How does a binder grip a surface where greasy side chains lie among charged ones? This site on the minor tail protein of Omegavirus mixes both across helices and loops, so a partner must cover nonpolar atoms without stranding polar groups away from water.

The target sequence is: MSELGQKLIPFKYIQDRIVELAKEQPWRKSIGAYFISGQPECIIGHVLADIGVGADGTRLVNKNGVPTSSVSHLADTFDWNEFGVQTPTRRQIGWVQVVQSRQDCGDAWGEAVKRAGRR

The binder is a nanobody, which starts as: QVQLVESGGALVQPGGSLRLSCAASGFTSRTGITSWYRQAPGKEREWVAAINPRNGFKSYEDSVKGRFTISRDDARNTVYLQMNSLKPEDTAVYYCARYTRERGTVYYYWGQGTQVTVSS

Predicted starting complex, target first:
Amino acid sequence: MSELGQKLIPFKYIQDRIVELAKEQPWRKSIGAYFISGQPECIIGHVLADIGVGADGTRLVNKNGVPTSSVSHLADTFDWNEFGVQTPTRRQIGWVQVVQSRQDCGDAWGEAVKRAGRR
Amino acid sequence: QVQLVESGGALVQPGGSLRLSCAASGFTSRTGITSWYRQAPGKEREWVAAINPRNGFKSYEDSVKGRFTISRDDARNTVYLQMNSLKPEDTAVYYCARYTRERGTVYYYWGQGTQVTVSS
Repeated sequence: MSELGQKLIPFKYIQDRIVELAKEQPWRKSIGAYFISGQPECIIGHVLADIGVGADGTRLVNKNGVPTSSVSHLADTFDWNEFGVQTPTRRQIGWVQVVQSRQDCGDAWGEAVKRAGRR
Repeated sequence: QVQLVESGGALVQPGGSLRLSCAASGFTSRTGITSWYRQAPGKEREWVAAINPRNGFKSYEDSVKGRFTISRDDARNTVYLQMNSLKPEDTAVYYCARYTRERGTVYYYWGQGTQVTVSS
């Protein structure tokens, strides 16, 4: 692990927050947008707001600098290190992508996390 | 000058308790996520717990969950780590760190560490 990686918050923090949000509001459904009118909307959008995305007008961009405010693969393409979080492993990316996919297909947050399974 | 100072490390017997403090000064914002890390001799530094001041959300490394509690006192600008049911495996130098984001850039700050020793 690089010296920078040892200073960053583990991606487990992100996953724990998603699980907590889904436990608090298991019935909640959301559309496939991270932010609407500058406010977090979907479960991933709330986690992004927690780490400072969008709070100061920051736009979501992928690793190529292309805006990605509604891209379903954000967990893979987002620059987590820019926001103090360790780069997720492939398994962690997959877990988040299942949560996002189920949410976008109409599952409530509780069911989406349940279907994503073990982290 | 921005500074984090850990305190409260001590020698304790197995099963004992300690409370560590991370006092912050010089920060322009109180919104940065604060984490505790620890490093045992010969091992890599590992994350222990984090608290988000915006919503009070707390996250823990699995081996300390249920035994350690991270908390915050806004008035004192201090983050605490309450450590109960201490085991020899918890012996380490404990560091606090705060991540802040200013104008799109993440800055991180570290304290100097406080030694915790769990031994008979």

Residues are numbered sequentially along each chain, not by an antibody scheme. All structures and outcomes here are computed predictions, unverified by measurement. Each round makes a swap in the incumbent, the best design so far.

The binder's F57, in CDR2, lies against the target's helical residues Y13, D16, R17 and E20. Is the F57N variant a weaker or stronger partner? Far weaker, the prediction says. No reliable bound arrangement emerges, probably because a small polar amide cannot cover the stretch of helix that the phenyl ring spans.

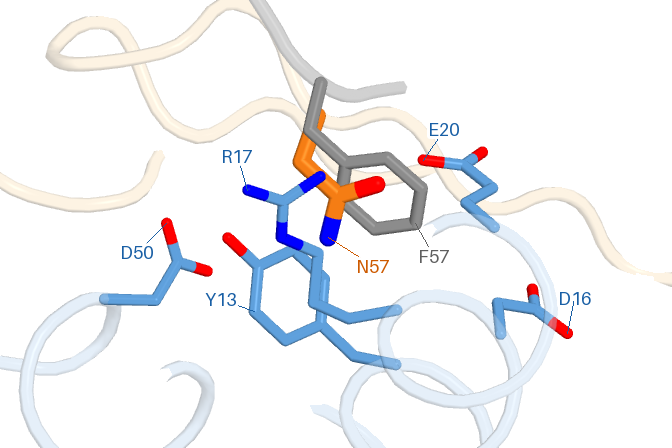
F57N is shown with the old side chain in gray, the new one in orange, and target residues Y13, D16, R17, E20 and D50 in blue. Only one of the repeated predictions is pictured each time, with dashes for its possible hydrogen bonds; the description keeps to bonds found in a majority of the models.

Also in CDR2, N52 hydrogen-bonds to the target's Y13 and the backbone of its D50. Does N52W undermine what the incumbent does well? Yes, predicted binding suffers badly. The model cannot place the variant with confidence. A bulky indole is unlikely to reproduce the bridge that the compact amide makes.

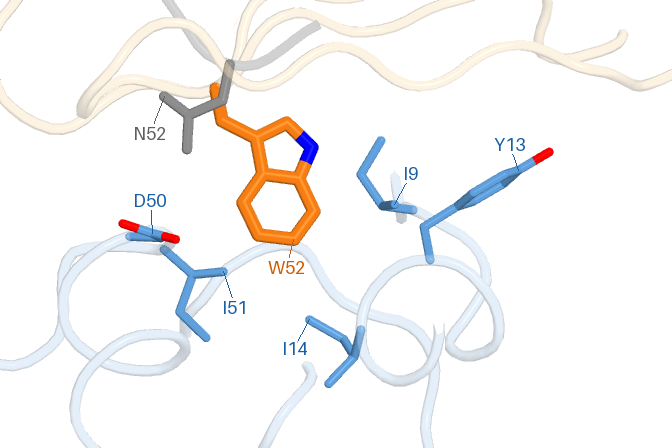
N52W is shown with target residues I9, Y13, I14, D50 and I51.

Back at binder position 57, the ring covers the target helix from Y13 to E20. Is F57I neutral as far as binding goes? No, it is predicted to be very detrimental, and its contacts are uncertain. Isoleucine is greasy too, which suggests that the ring's flat shape and reach matter beyond hydrophobicity.

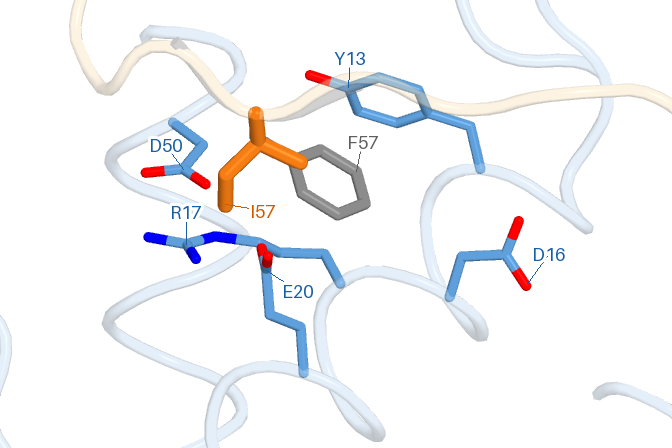
F57I is laid onto the earlier design's pose, beside target residues Y13, D16, R17, E20 and D50.

P53, in the binder's CDR2, has no lasting contact with the target. Is there any binding benefit from P53L? Yes, a predicted benefit, and this variant becomes the incumbent. Leucine makes no steady contact either. Elsewhere, binder Y99 gains a hydrogen bond to the backbone of target I51, while binder V106 leaves target E82. Removing proline's backbone constraint may let the loop settle differently, but the contacts offer no direct explanation.

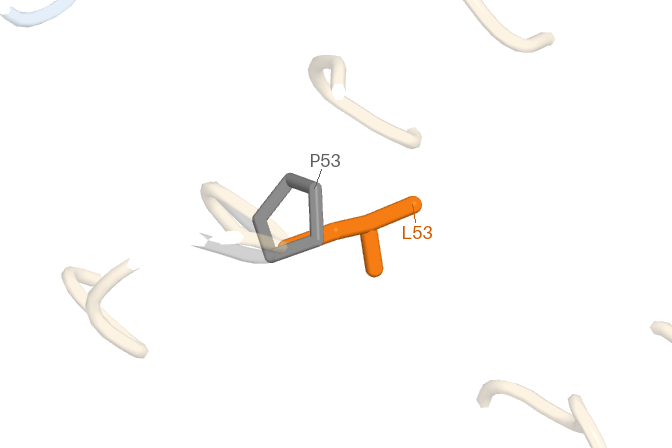
P53L is shown with no target residue close enough to draw.

The binder's T31, in CDR1, likewise lacks a steady partner. Is T31S better, worse or the same for binding? About the same, as modelled, so the incumbent stays. Serine keeps the hydroxyl and also makes no regular contact. Hydrogen bonds from binder R54 and Y99 to the target backbone at A49 and I51 disappear, suggesting that neither is decisive.

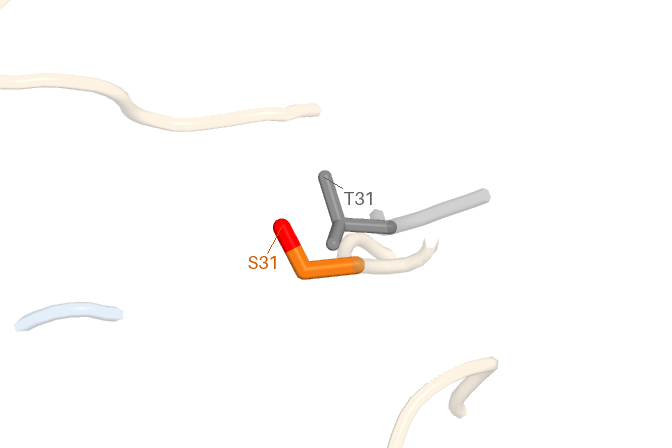
T31S is shown with no target residue within drawing range.

N55, in CDR2, hydrogen-bonds to the target's D50. Does N55R make a weaker or stronger partner? Weaker, it appears from the model. Arginine forms a salt bridge with D50 but also brings its positive charge close to the target's R17. That repulsion plausibly outweighs the attraction, so an acid's neighbours deserve a look before it is offered a base.

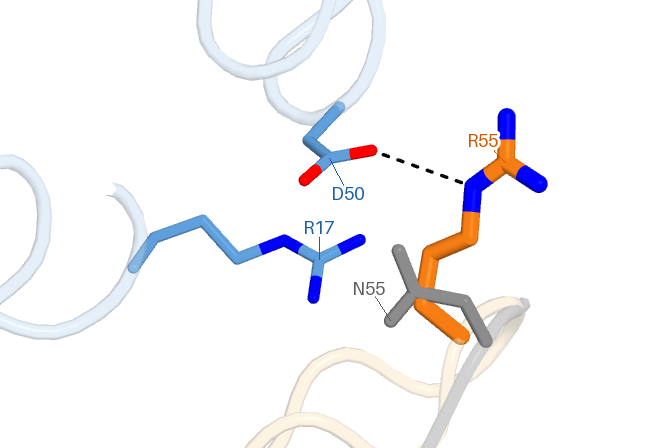
N55R is shown with target residues R17 and D50.

The binder's A50, in CDR2, rests its methyl group on target Y13. Does A50W undermine the incumbent's fit? Yes, severely, in the prediction. No convincing complex forms. Alanine probably sits where the two proteins approach closely, leaving no room for an indole.

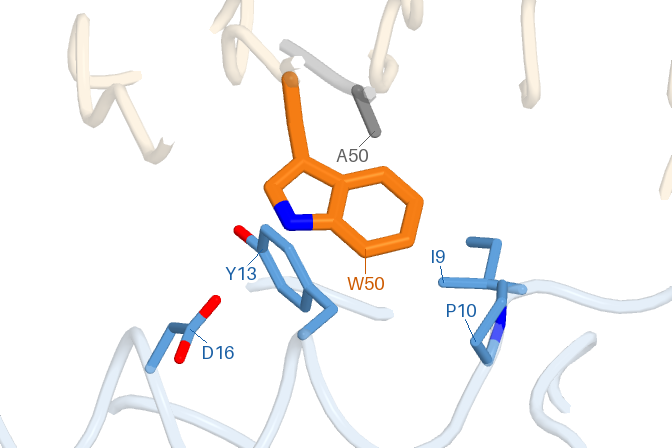
A50W is shown with target residues I9, P10, Y13 and D16.

In CDR3, Y99 touches the target's I9, F83 and G84 and hydrogen-bonds to its backbone at I51 and F83. Is Y99W a neutral change? Yes, it is predicted to be roughly neutral, and tyrosine stays. Tryptophan still meets F83 and G84 but gives up I9 and the hydrogen bonds. Its broader ring may make up the difference.

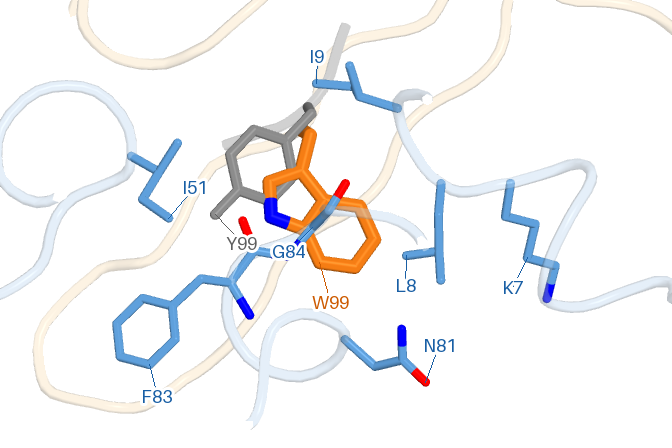
Y99W is shown with target residues including I9, I51, F83 and G84.

The binder's F57 still stretches across target Y13, D16, R17 and E20. Does any benefit come from F57V? None, it is a large predicted liability. The variant finds no dependable docking position. Valine is branched like isoleucine and shorter still, so it presumably leaves much of that surface uncovered.

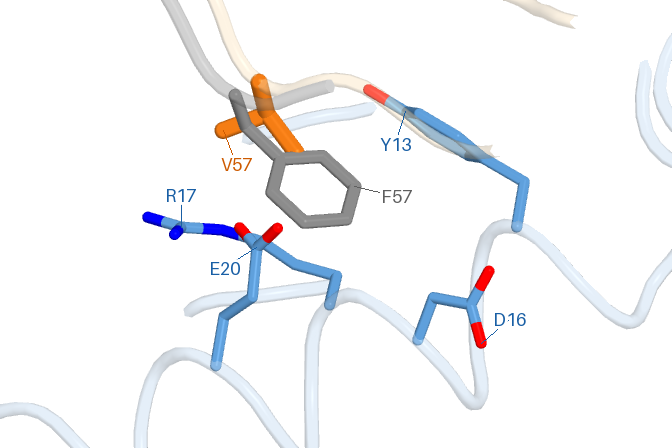
F57V is shown with target residues Y13, D16, R17 and E20.

S59, in CDR2, nestles against the target's Y13 and D16 and hydrogen-bonds to the latter. Is S59K better, worse or the same as the incumbent? Far worse, by prediction, with no trustworthy structure to inspect. Although lysine could in principle pair with D16, its long chain probably cannot fit where a small hydroxyl does.

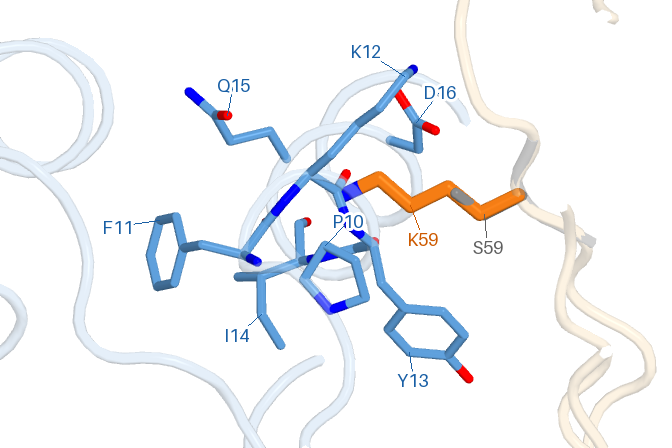
S59K is laid onto the earlier design's pose, near target residues including K12, Y13 and D16.

Among the target residues under the binder's F57 are the acids D16 and E20. Is F57R a weaker or stronger partner for them and their neighbours? Much weaker, the model suggests, and how it would sit is unresolved. Arginine has reach, but a flexible, charged chain seems a poor substitute for the phenyl ring, especially beside target R17.

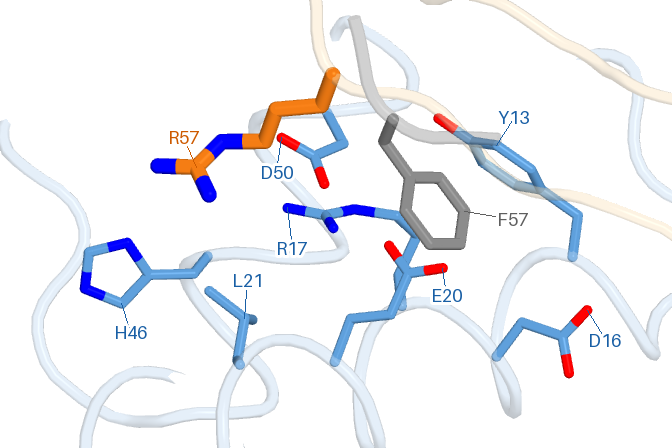
F57R is shown with target residues including Y13, D16, R17 and E20.

The binder's N55 offers its amide to target D50. Does N55L undermine what the incumbent achieves? Yes, it lowers predicted binding. Leucine touches D50 but cannot hydrogen-bond to it, and binder R54 loses its bond to the backbone of target A49. Taken with N55R, this suggests that the position suits a polar, uncharged side chain.

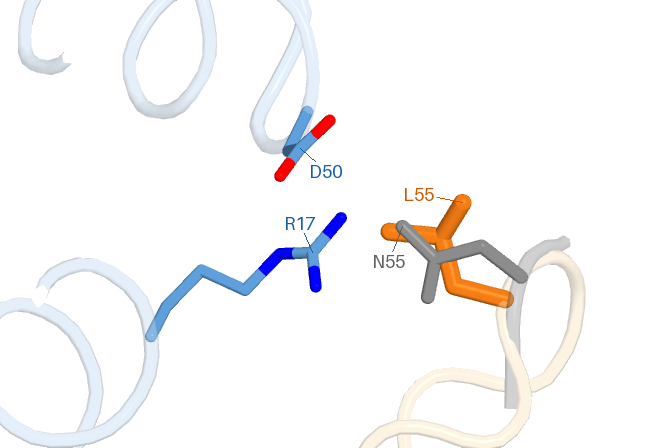
N55L is shown with target residues R17 and D50.

Y108, in CDR3, leans on the target's loop residues K7 and L8. Is Y108N neutral for binding? No, it is predicted to be beneficial, and it joins P53L in the incumbent. Asparagine only grazes K7 and L8, but the binder's framework now reaches target Q6, through contact from E44 and a hydrogen bond from the R45 backbone. Binder R54 lets go of the target's A49 backbone. The smaller side chain may allow this end of the target to settle nearer the framework.

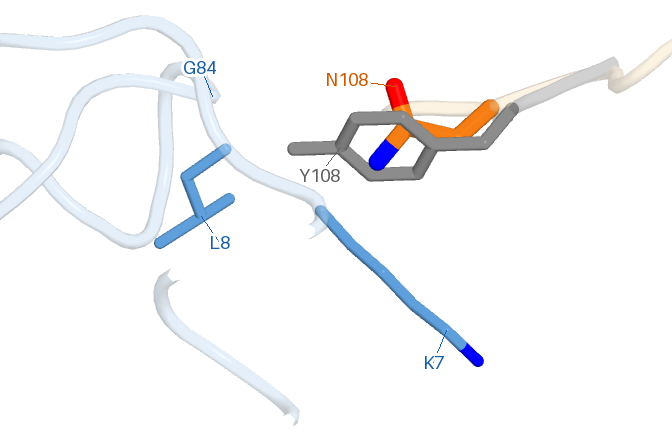
Y108N is shown with target residues K7, L8 and G84.

The binder's N52 links target Y13 with the backbone of target D50. Is there any gain from N52R? None, it is expected to be a serious liability, and no credible bound structure results. As with tryptophan here, a much larger side chain probably disrupts closely spaced hydrogen bonds, even though it has donors of its own.

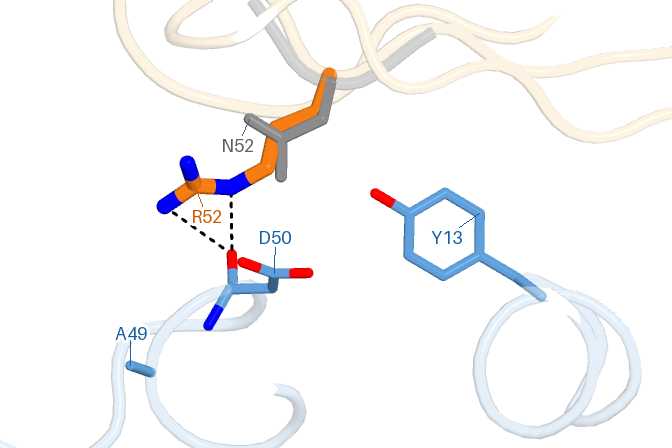
N52R is shown with target residues Y13, A49 and D50.

In the current incumbent, S59 still touches target Y13 and hydrogen-bonds to target D16. With Y108N in place, is S59K better, worse or the same? Again far worse in the prediction, and again the placement is uncertain. The change in CDR3 apparently does nothing to make room for lysine here.

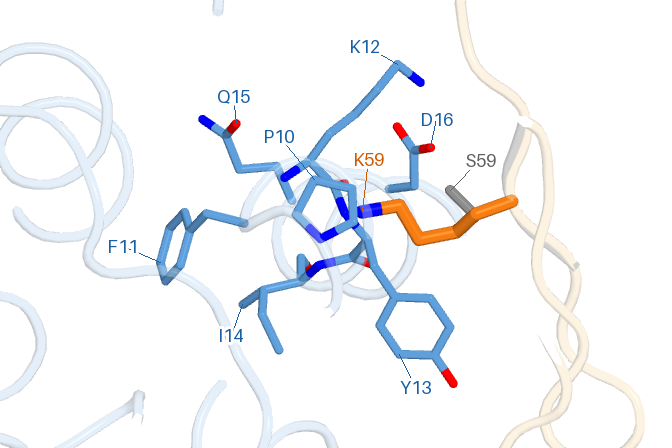
S59K is overlaid on the earlier design's pose, alongside target residues P10 through D16.

S35, in the binder's CDR1, only brushes the target's I9. Is the S35M variant a weaker or stronger partner? Stronger, according to the model, and it becomes the incumbent. Methionine lies against both L8 and I9 of the target, and its flexible, nonpolar chain likely fills space that serine leaves open. Binder Y37 gains a hydrogen bond to target Q86, while binder W47 and A97 meet target K12 and L8, respectively. The links from binder E44 and R45 to target Q6 vanish, as does a bond from E44 to the target's M1 backbone, so these seem dispensable.

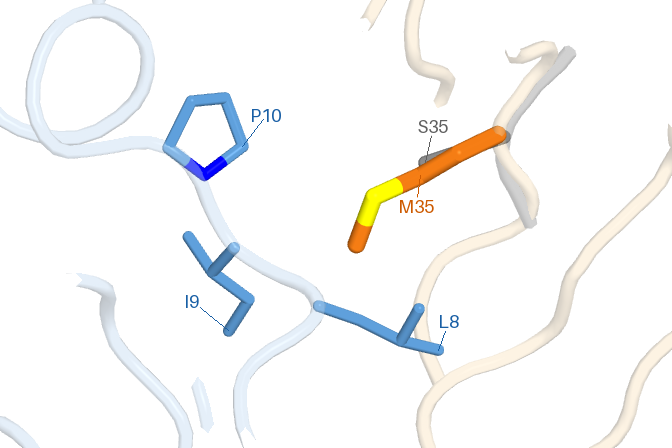
S35M is shown with target residues L8, I9 and P10.

The best design overall carries S35M/P53L/Y108N. It is predicted to bind far better than the start, with a confidently modelled interface.

Its sequence is: QVQLVESGGALVQPGGSLRLSCAASGFTSRTGITMWYRQAPGKEREWVAAINLRNGFKSYEDSVKGRFTISRDDARNTVYLQMNSLKPEDTAVYYCARYTRERGTVYNYWGQGTQVTVSS

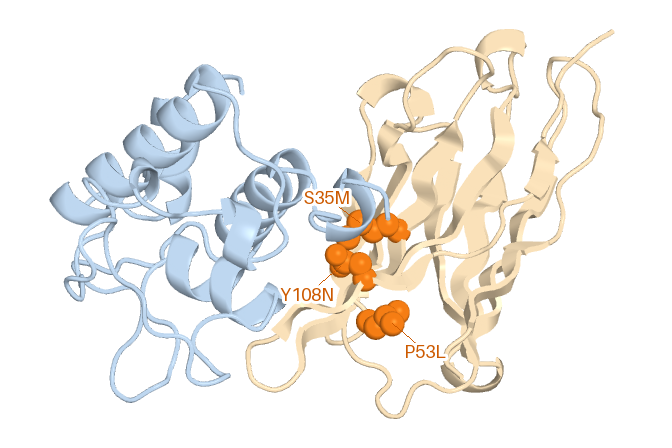
The whole final complex is shown with the target in pale blue, the binder in pale orange, and the side chains changed by S35M/P53L/Y108N as orange spheres.

What, then, does this target want? Around its Y13, D16 and D50, the predictions favor a closely fitted CDR2: a phenyl ring at binder position 57, small residues at 50 and 59 with a hydroxyl at the latter, and neutral amides at 52 and 55. Over the target's L8, I9 and P10, they favor nonpolar cover from the binder's M35, alongside I33, Y37, W47 and W110. Salt bridges join binder R54, D62 and R101 to target D50, K12 and D56, respectively, though no swap tests these or the residues alongside M35.

Elsewhere on the binder, the predictions prefer leucine to proline at 53 and asparagine to tyrosine at 108, while accepting tyrosine or tryptophan at 99 and threonine or serine at 31. They argue against giving up the ring at 57, crowding 50, 52 or 59 with large side chains, making 55 greasy, or adding a positive charge merely because a target acid lies nearby.